Student: How does a helical minibinder grip a face of beta strands where aromatic side chains lie among small polar and acidic ones? That is the problem posed by this secretion system C-terminal sorting domain-containing protein from Bacteroidota.

Target: MKKFLLSLLGIAMLFQFATAEKPAASSKRVIDIYEQEKVLFSTSDSYSGSITKVEVYTLSWSLLLTQEYSGVYSCSTDVSTLGSGNYIVKVTTTKTSYAERFNL

Starting binder: EEEEEEEEEREERRLLRLIRRAIRELREEVGEEEAEEFYRHIERAIRRAFRERESRTRILARVFDAAGQYGAPEARALLQVIREFYRQ

Backbone model:
Amino acid sequence: MKKFLLSLLGIAMLFQFATAEKPAASSKRVIDIYEQEKVLFSTSDSYSGSITKVEVYTLSWSLLLTQEYSGVYSCSTDVSTLGSGNYIVKVTTTKTSYAERFNL
Amino acid sequence: EEEEEEEEEREERRLLRLIRRAIRELREEVGEEEAEEFYRHIERAIRRAFRERESRTRILARVFDAAGQYGAPEARALLQVIREFYRQ
């Protein structure tokens, strides 16, 4: 009896965990970041506000690079001074911020 | 040399074609007059950058930054152009 109940609870938790992650993440991306040849191309939309800052961090959130903008909807950020590897890129707008992991 | 010059001219024409395609879609959102003004602004930046022999990515970075003072529809159009341009 107890083993059966614990097993059923474990399956339910896995099911909830899997379904909750996918739908929410895919519907909220209104700030886009595209990387090519160590340049970040960032865009925003009217709902998300205009871009005021782009930052690059280590995976432990140590700041490596920051670039400020005057409230624009598209911008480029040269990150060629950074070595190859994984980083966190954070875009800040007048209304929100968005962060994404990039392999440079 | 002559081969490099021909290749740069092909890249310039390809980039301008991608921009024109994106502008056709943009017209429906911002109107013909604003879309034409945006195109002329971007075309001028592209042609200048190619005359100065800038690298592909630096040219696209200049174009993307020049578009920043426009609105979100223009920004979306250019992001798609950049993704398509690098696909090949």

Tutor: It has to cover the nonpolar surface while satisfying the polar groups nearby, here using helices 3 and 4. All the structures and binding effects we discuss are computed, with no experimental test.

Student: What does the substitution F64Q do? In helix 3, binder F64 lies against target F41, S42, T43, S74 and C75.

Tutor: This variant ranks lower than the start, and its placement on the target is uncertain. Glutamine is probably too polar for the patch around target F41.

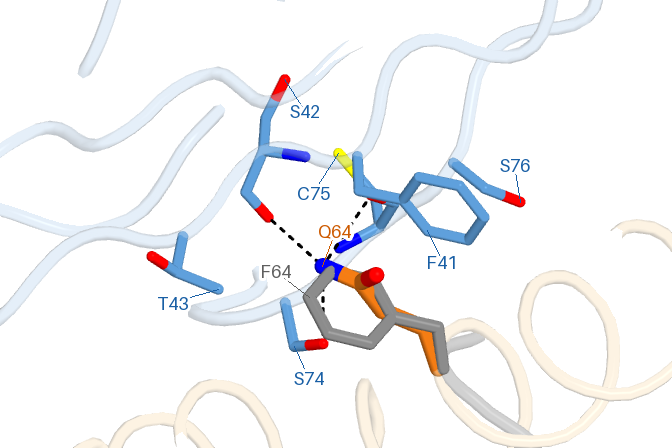
F64Q is shown with the old side chain gray, the new one orange, and target residues including F41, S74 and C75 blue. Dashes in these pictures mark polar contacts in a single prediction; the discussion ignores those that don't recur across predictions.

Student: And E52A, in helix 2? The glutamate has no lasting target contact.

Tutor: It ranks higher and becomes the running best. Alanine has no lasting contact either, but binder Y86 now touches and hydrogen-bonds to target E37. Any benefit seems indirect.

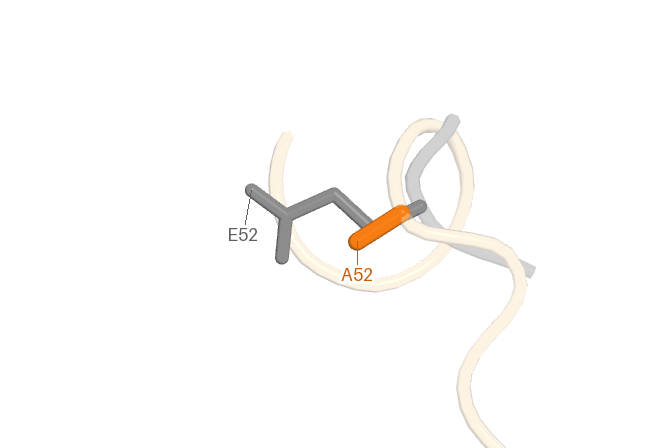
E52A is shown with no target residue close enough to draw.

Student: What about T57I, in helix 3? Threonine hydrogen-bonds to target E37 and touches V39.

Tutor: The modelled interaction gets stronger, so I57 is kept. It gives up the hydrogen bond but rests against target E37, V39 and F41, suggesting that nonpolar coverage matters more here.

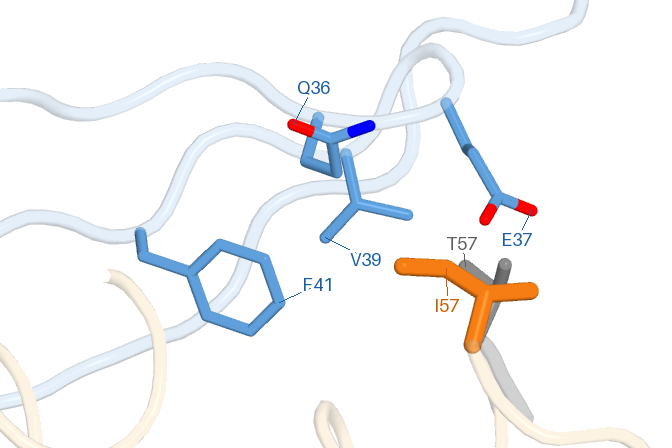
T57I is shown beside target Q36, E37, V39 and F41.

Student: In helix 4, binder R83 leans on target Y34. How does R83F fare?

Tutor: It scores below the running best. Phenylalanine also meets Y34, so the contacts don't explain the drop.

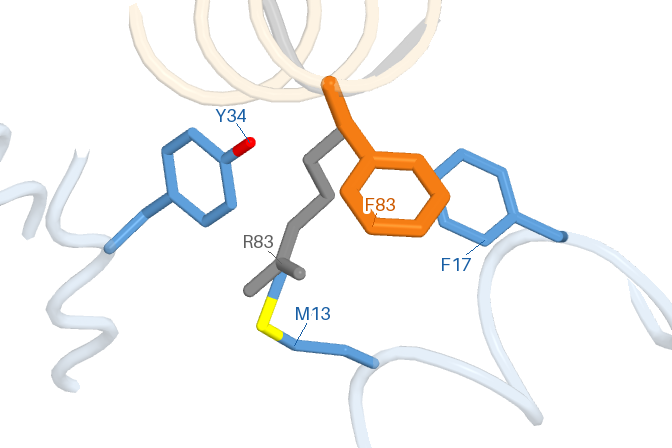
R83F is shown with target M13, F17 and Y34, the old binder overlaid on the new pose.

Student: And F64L? The ring still spans target F41, S42, T43, S74 and C75.

Tutor: That is expected to help, and it is carried forward. Leucine keeps target F41, S74 and C75, plus a backbone hydrogen bond to S74, while releasing S42 and T43. Taken with glutamine, this suggests that the site suits a hydrophobic side chain but needs no ring.

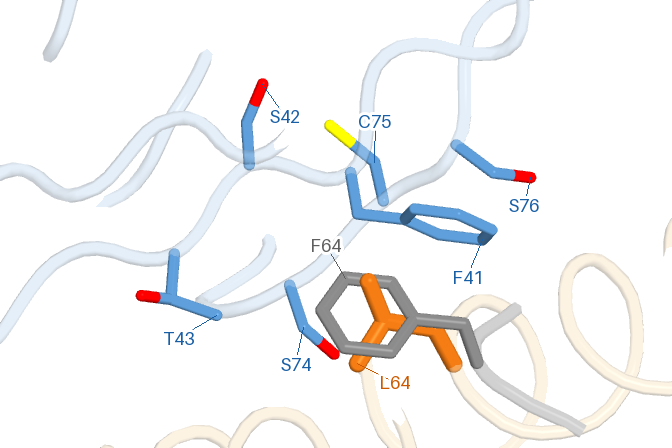
F64L is shown among target F41, S42, T43, S74, C75 and S76.

Student: Binder A72, in helix 4, sits against target D45. What happens with A72I?

Tutor: It ranks far lower. Isoleucine only grazes target Y73. Binder P73 and L79 gain contacts, but binder G68 loses its backbone bond with Y73, and binder A75 leaves target T43 and Y73. The extra bulk probably unseats this end of the helix.

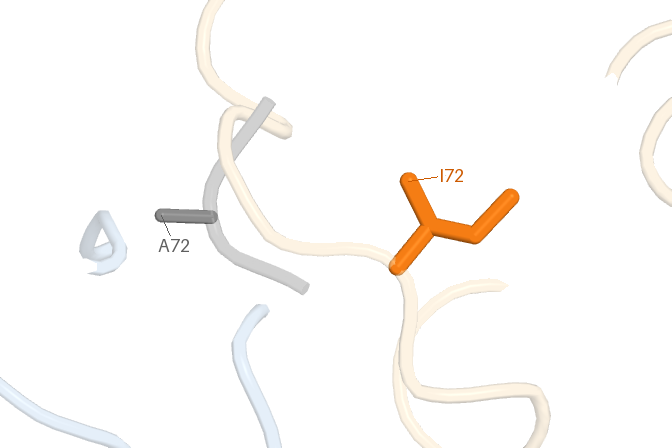
A72I is shown with the old binder overlaid on the new pose and no target residue near enough to draw.

Student: What about Y86R? This helix 4 tyrosine touches target Q36 and hydrogen-bonds to E37.

Tutor: The modelled interaction gets much weaker. Arginine touches and hydrogen-bonds to target Y34 and Q36 instead, while binder L60 loses target F41 and binder A75 loses target T43 and S74. The new bonds apparently cannot repay those losses.

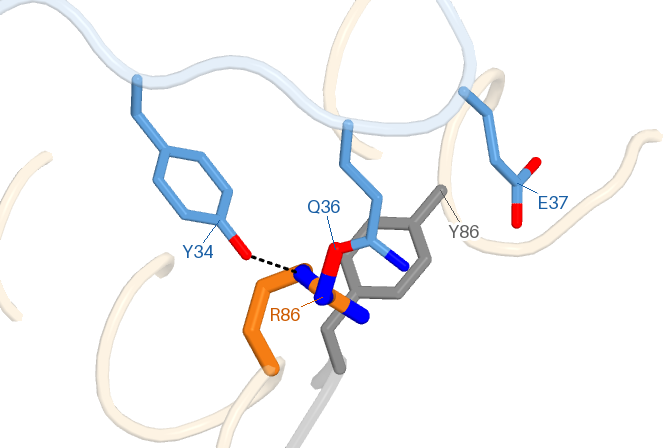
Y86R is shown beside target Y34, Q36 and E37.

Student: And Y86E, replacing that same partner of target Q36 and E37?

Tutor: It scores far below the running best. Glutamate hardly reaches target Y34 and Q36, and its negative charge may be repelled by E37.

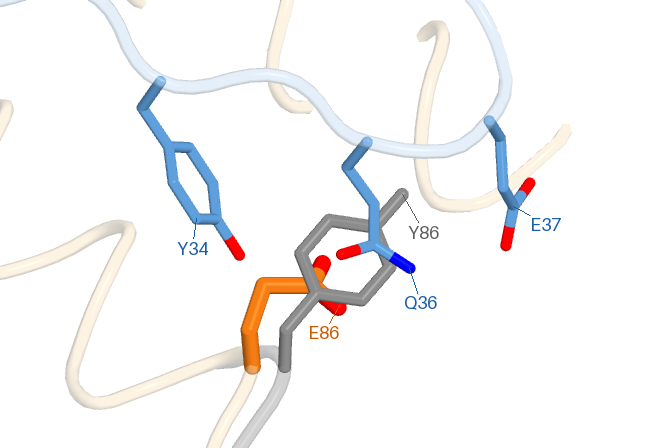
Y86E is shown beside target Y34, Q36 and E37.

Student: Binder L60, in helix 3, rests on target F41. What does L60H do?

Tutor: It is expected to hurt considerably. Histidine still meets F41, but binder L64 loses target C75, and binder Y86 loses its bond to target E37. A polar ring may fit poorly here and disturb the wider interface.

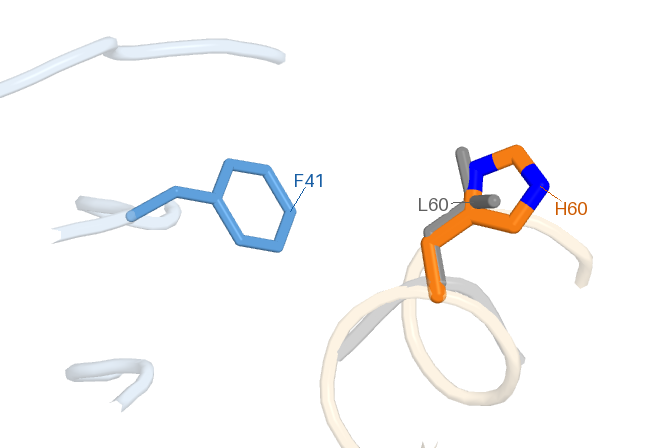
L60H is shown with target F41.

Student: How about G68T? This helix 3 glycine makes backbone hydrogen bonds with target Y73 and S74.

Tutor: The variant ranks lower. Threonine touches target V72, but both bonds disappear, as does the one from binder A61 to target S76. Having no side chain probably lets glycine bring the helix close to the target.

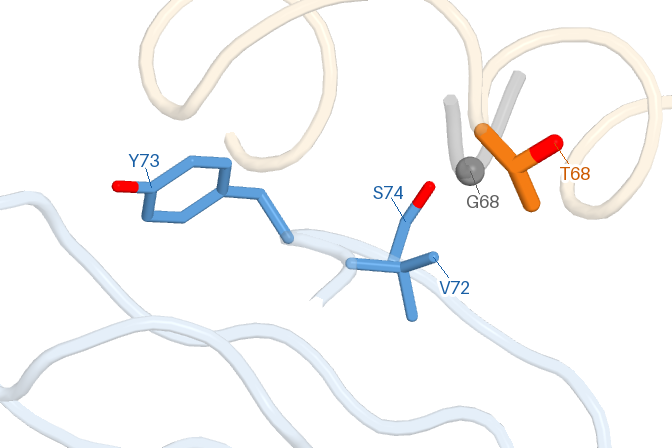
G68T is shown beside target V72, Y73 and S74.

Student: And G71Y, in the binder's loop, where glycine just brushes target Y73?

Tutor: It ranks much lower. Tyrosine also just brushes Y73, so the contacts offer no explanation. The turn may need a backbone shape that glycine adopts easily.

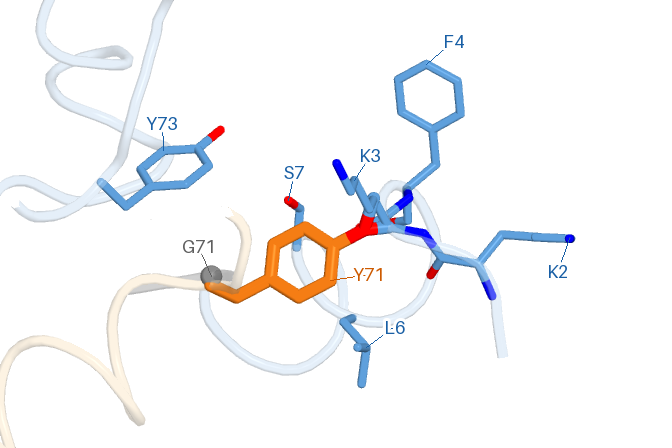
G71Y is shown with target residues including F4 and Y73, the old binder overlaid on the new pose.

Student: What about R83T? In the running best, arginine now forms a salt bridge with target D32 besides touching Y34.

Tutor: The modelled interaction weakens sharply. Threonine keeps Y34 but loses the salt bridge, so it probably lacks both the reach and the charge suited to this position.

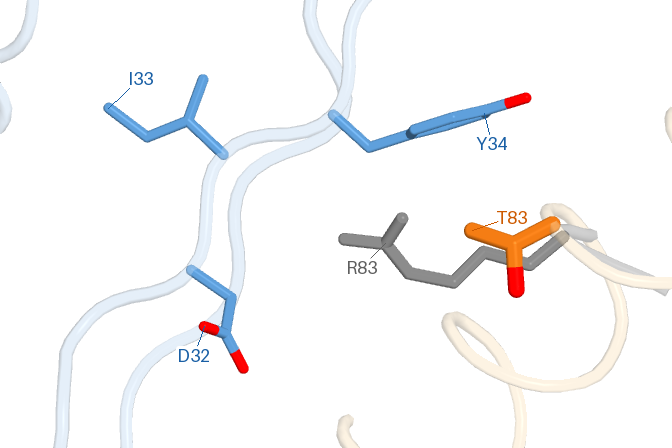
R83T is shown beside target D32, I33 and Y34.

Student: Binder I57 currently contacts target Q36, E37, V39 and F41. How does I57G compare?

Tutor: It scores below the running best. Glycine offers only a backbone hydrogen bond to E37. As with threonine, a polar link seems worth less than isoleucine's packing.

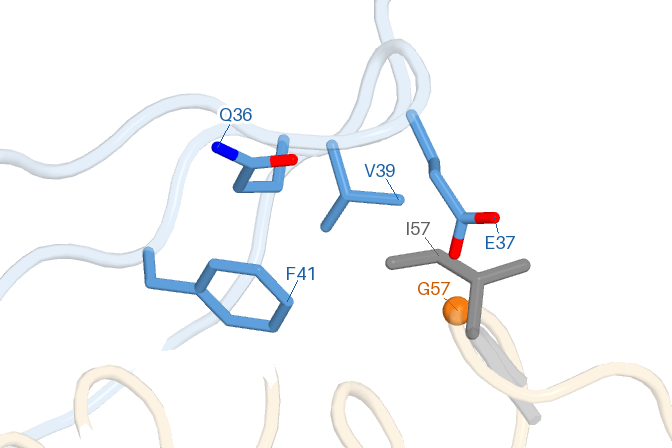
I57G is shown beside target Q36, E37, V39 and F41.

Student: And L60I, exchanging the leucine on target F41 for its isomer?

Tutor: That ranks far lower. F41 stays in contact, but hydrogen bonds vanish from binder A61 to target S76 and from binder Y86 to target E37. Alongside histidine, this suggests that leucine's particular shape matters, beyond being hydrophobic.

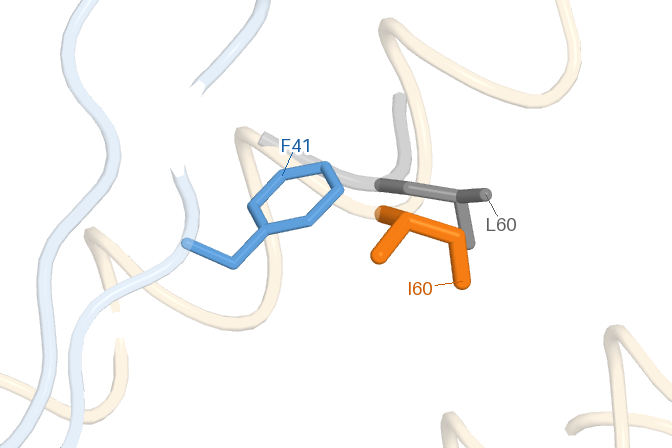
L60I is shown with target F41.

Student: What does R83L do, where arginine pairs with target D32 and leans on Y34?

Tutor: It is expected to hurt. Leucine touches Y34 without a salt bridge, binder L79 and I82 lose Y34, and binder L60 loses target F41. Every replacement here keeps Y34, so that contact alone seems insufficient.

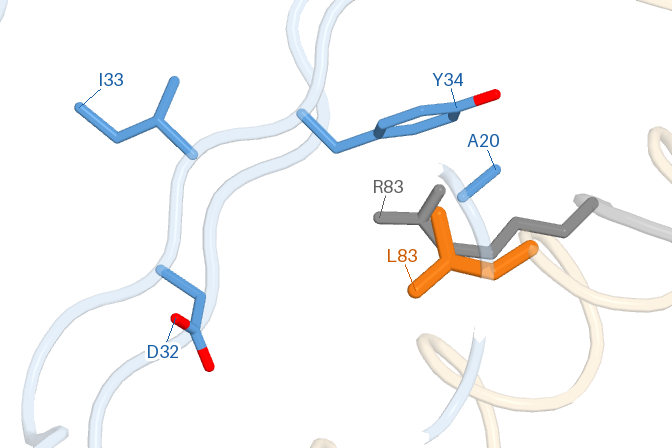
R83L is shown with target A20, D32, I33 and Y34.

Student: How about G71P, at the loop glycine that skims target Y73?

Tutor: It scores far below the running best. Proline skims Y73 too, and binder A67 even gains a backbone bond to target S74. As with tyrosine, the likelier cause is the geometry of the turn.

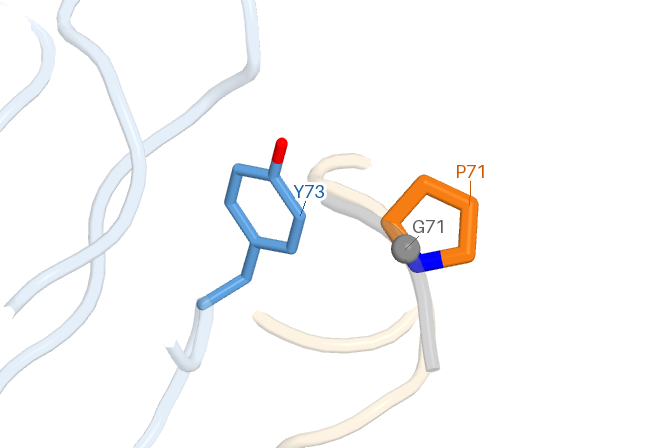
G71P is shown with target Y73.

Student: Binder I82, in helix 4, touches both target Y34 and F41. What happens with I82A?

Tutor: The modelled interaction gets far weaker. Alanine scarcely reaches Y34, and binder L64 loses its packing against target S74 and C75. Isoleucine's bulk probably fills the space between the two rings.

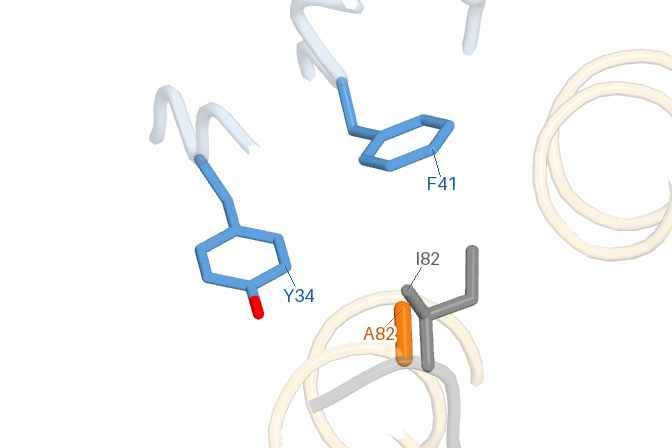
I82A is shown with target Y34 and F41.

Student: And Y86H, at the tyrosine that touches target Q36 and bonds to E37?

Tutor: It ranks much lower. Histidine lies against target Y34 and Q36 but, like arginine and glutamate, makes no bond to E37. Tyrosine's ring may hold its hydroxyl at a suitable distance.

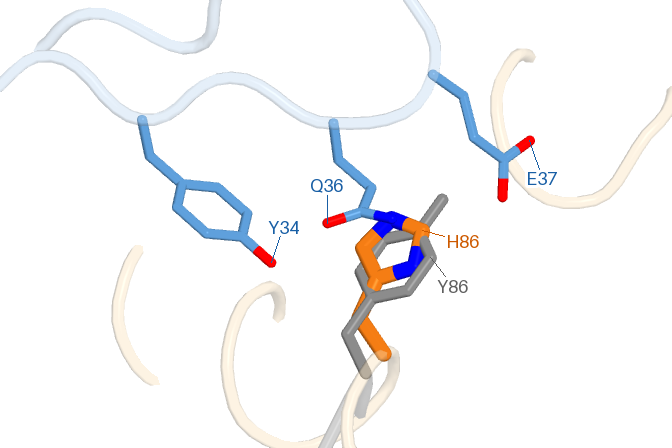
Y86H is shown beside target Y34, Q36 and E37.

Student: What about Q69F? This helix 3 glutamine makes only glancing contact with target S70 and V72.

Tutor: It scores above the running best and is kept. Phenylalanine settles against V72, although binder L64 loses target C75. Covering that nonpolar valine is the likely gain.

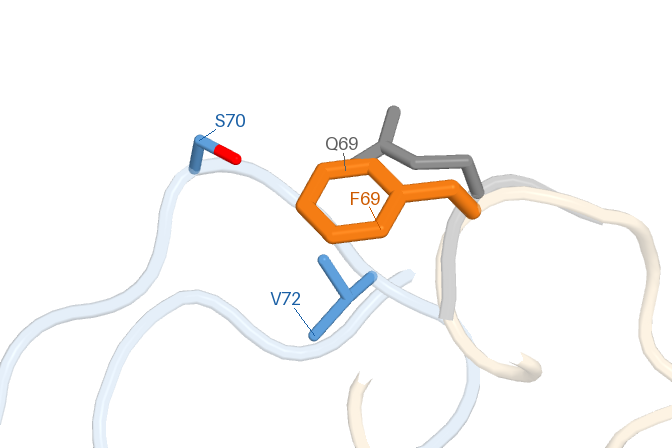
Q69F is shown with target S70 and V72, the old binder overlaid on the new pose.

Student: Which design is best overall?

Tutor: The one combining E52A, T57I, F64L and Q69F. It ranks far higher than the start, and its interface is predicted with confidence.

Final binder: EEEEEEEEEREERRLLRLIRRAIRELREEVGEEEAEEFYRHIERAIRRAFRARESRIRILARVLDAAGFYGAPEARALLQVIREFYRQ

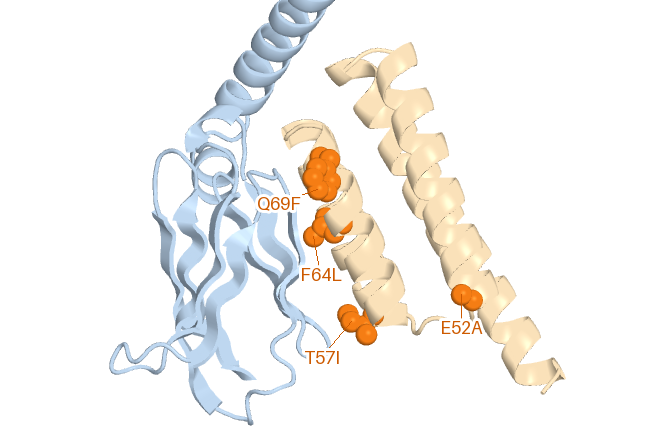
The final complex is shown with the target pale blue, the binder pale orange, and side chains that differ from the start as orange spheres.

Student: So what does this target want from a binder?

Tutor: The predictions favor an aliphatic cluster around target F41, made of binder I57, L60, L64, L79 and I82, with binder F69 covering target V72. Where the binder approaches target Y73, they favor small residues: glycine at 68 and 71, and alanine at 72.

Polar partners complete the modelled interface. Binder R83 pairs with target D32, and binder Y86 bonds to target E37. Binder R56 also pairs with E37 and binder D65 bonds to target S76, though no variant tests those two.

The predictions argue against polar replacements at binder positions 60 and 64, isoleucine at 60, shrinking 57 or 82, adding bulk at 68, 71 or 72, and giving up R83 or Y86.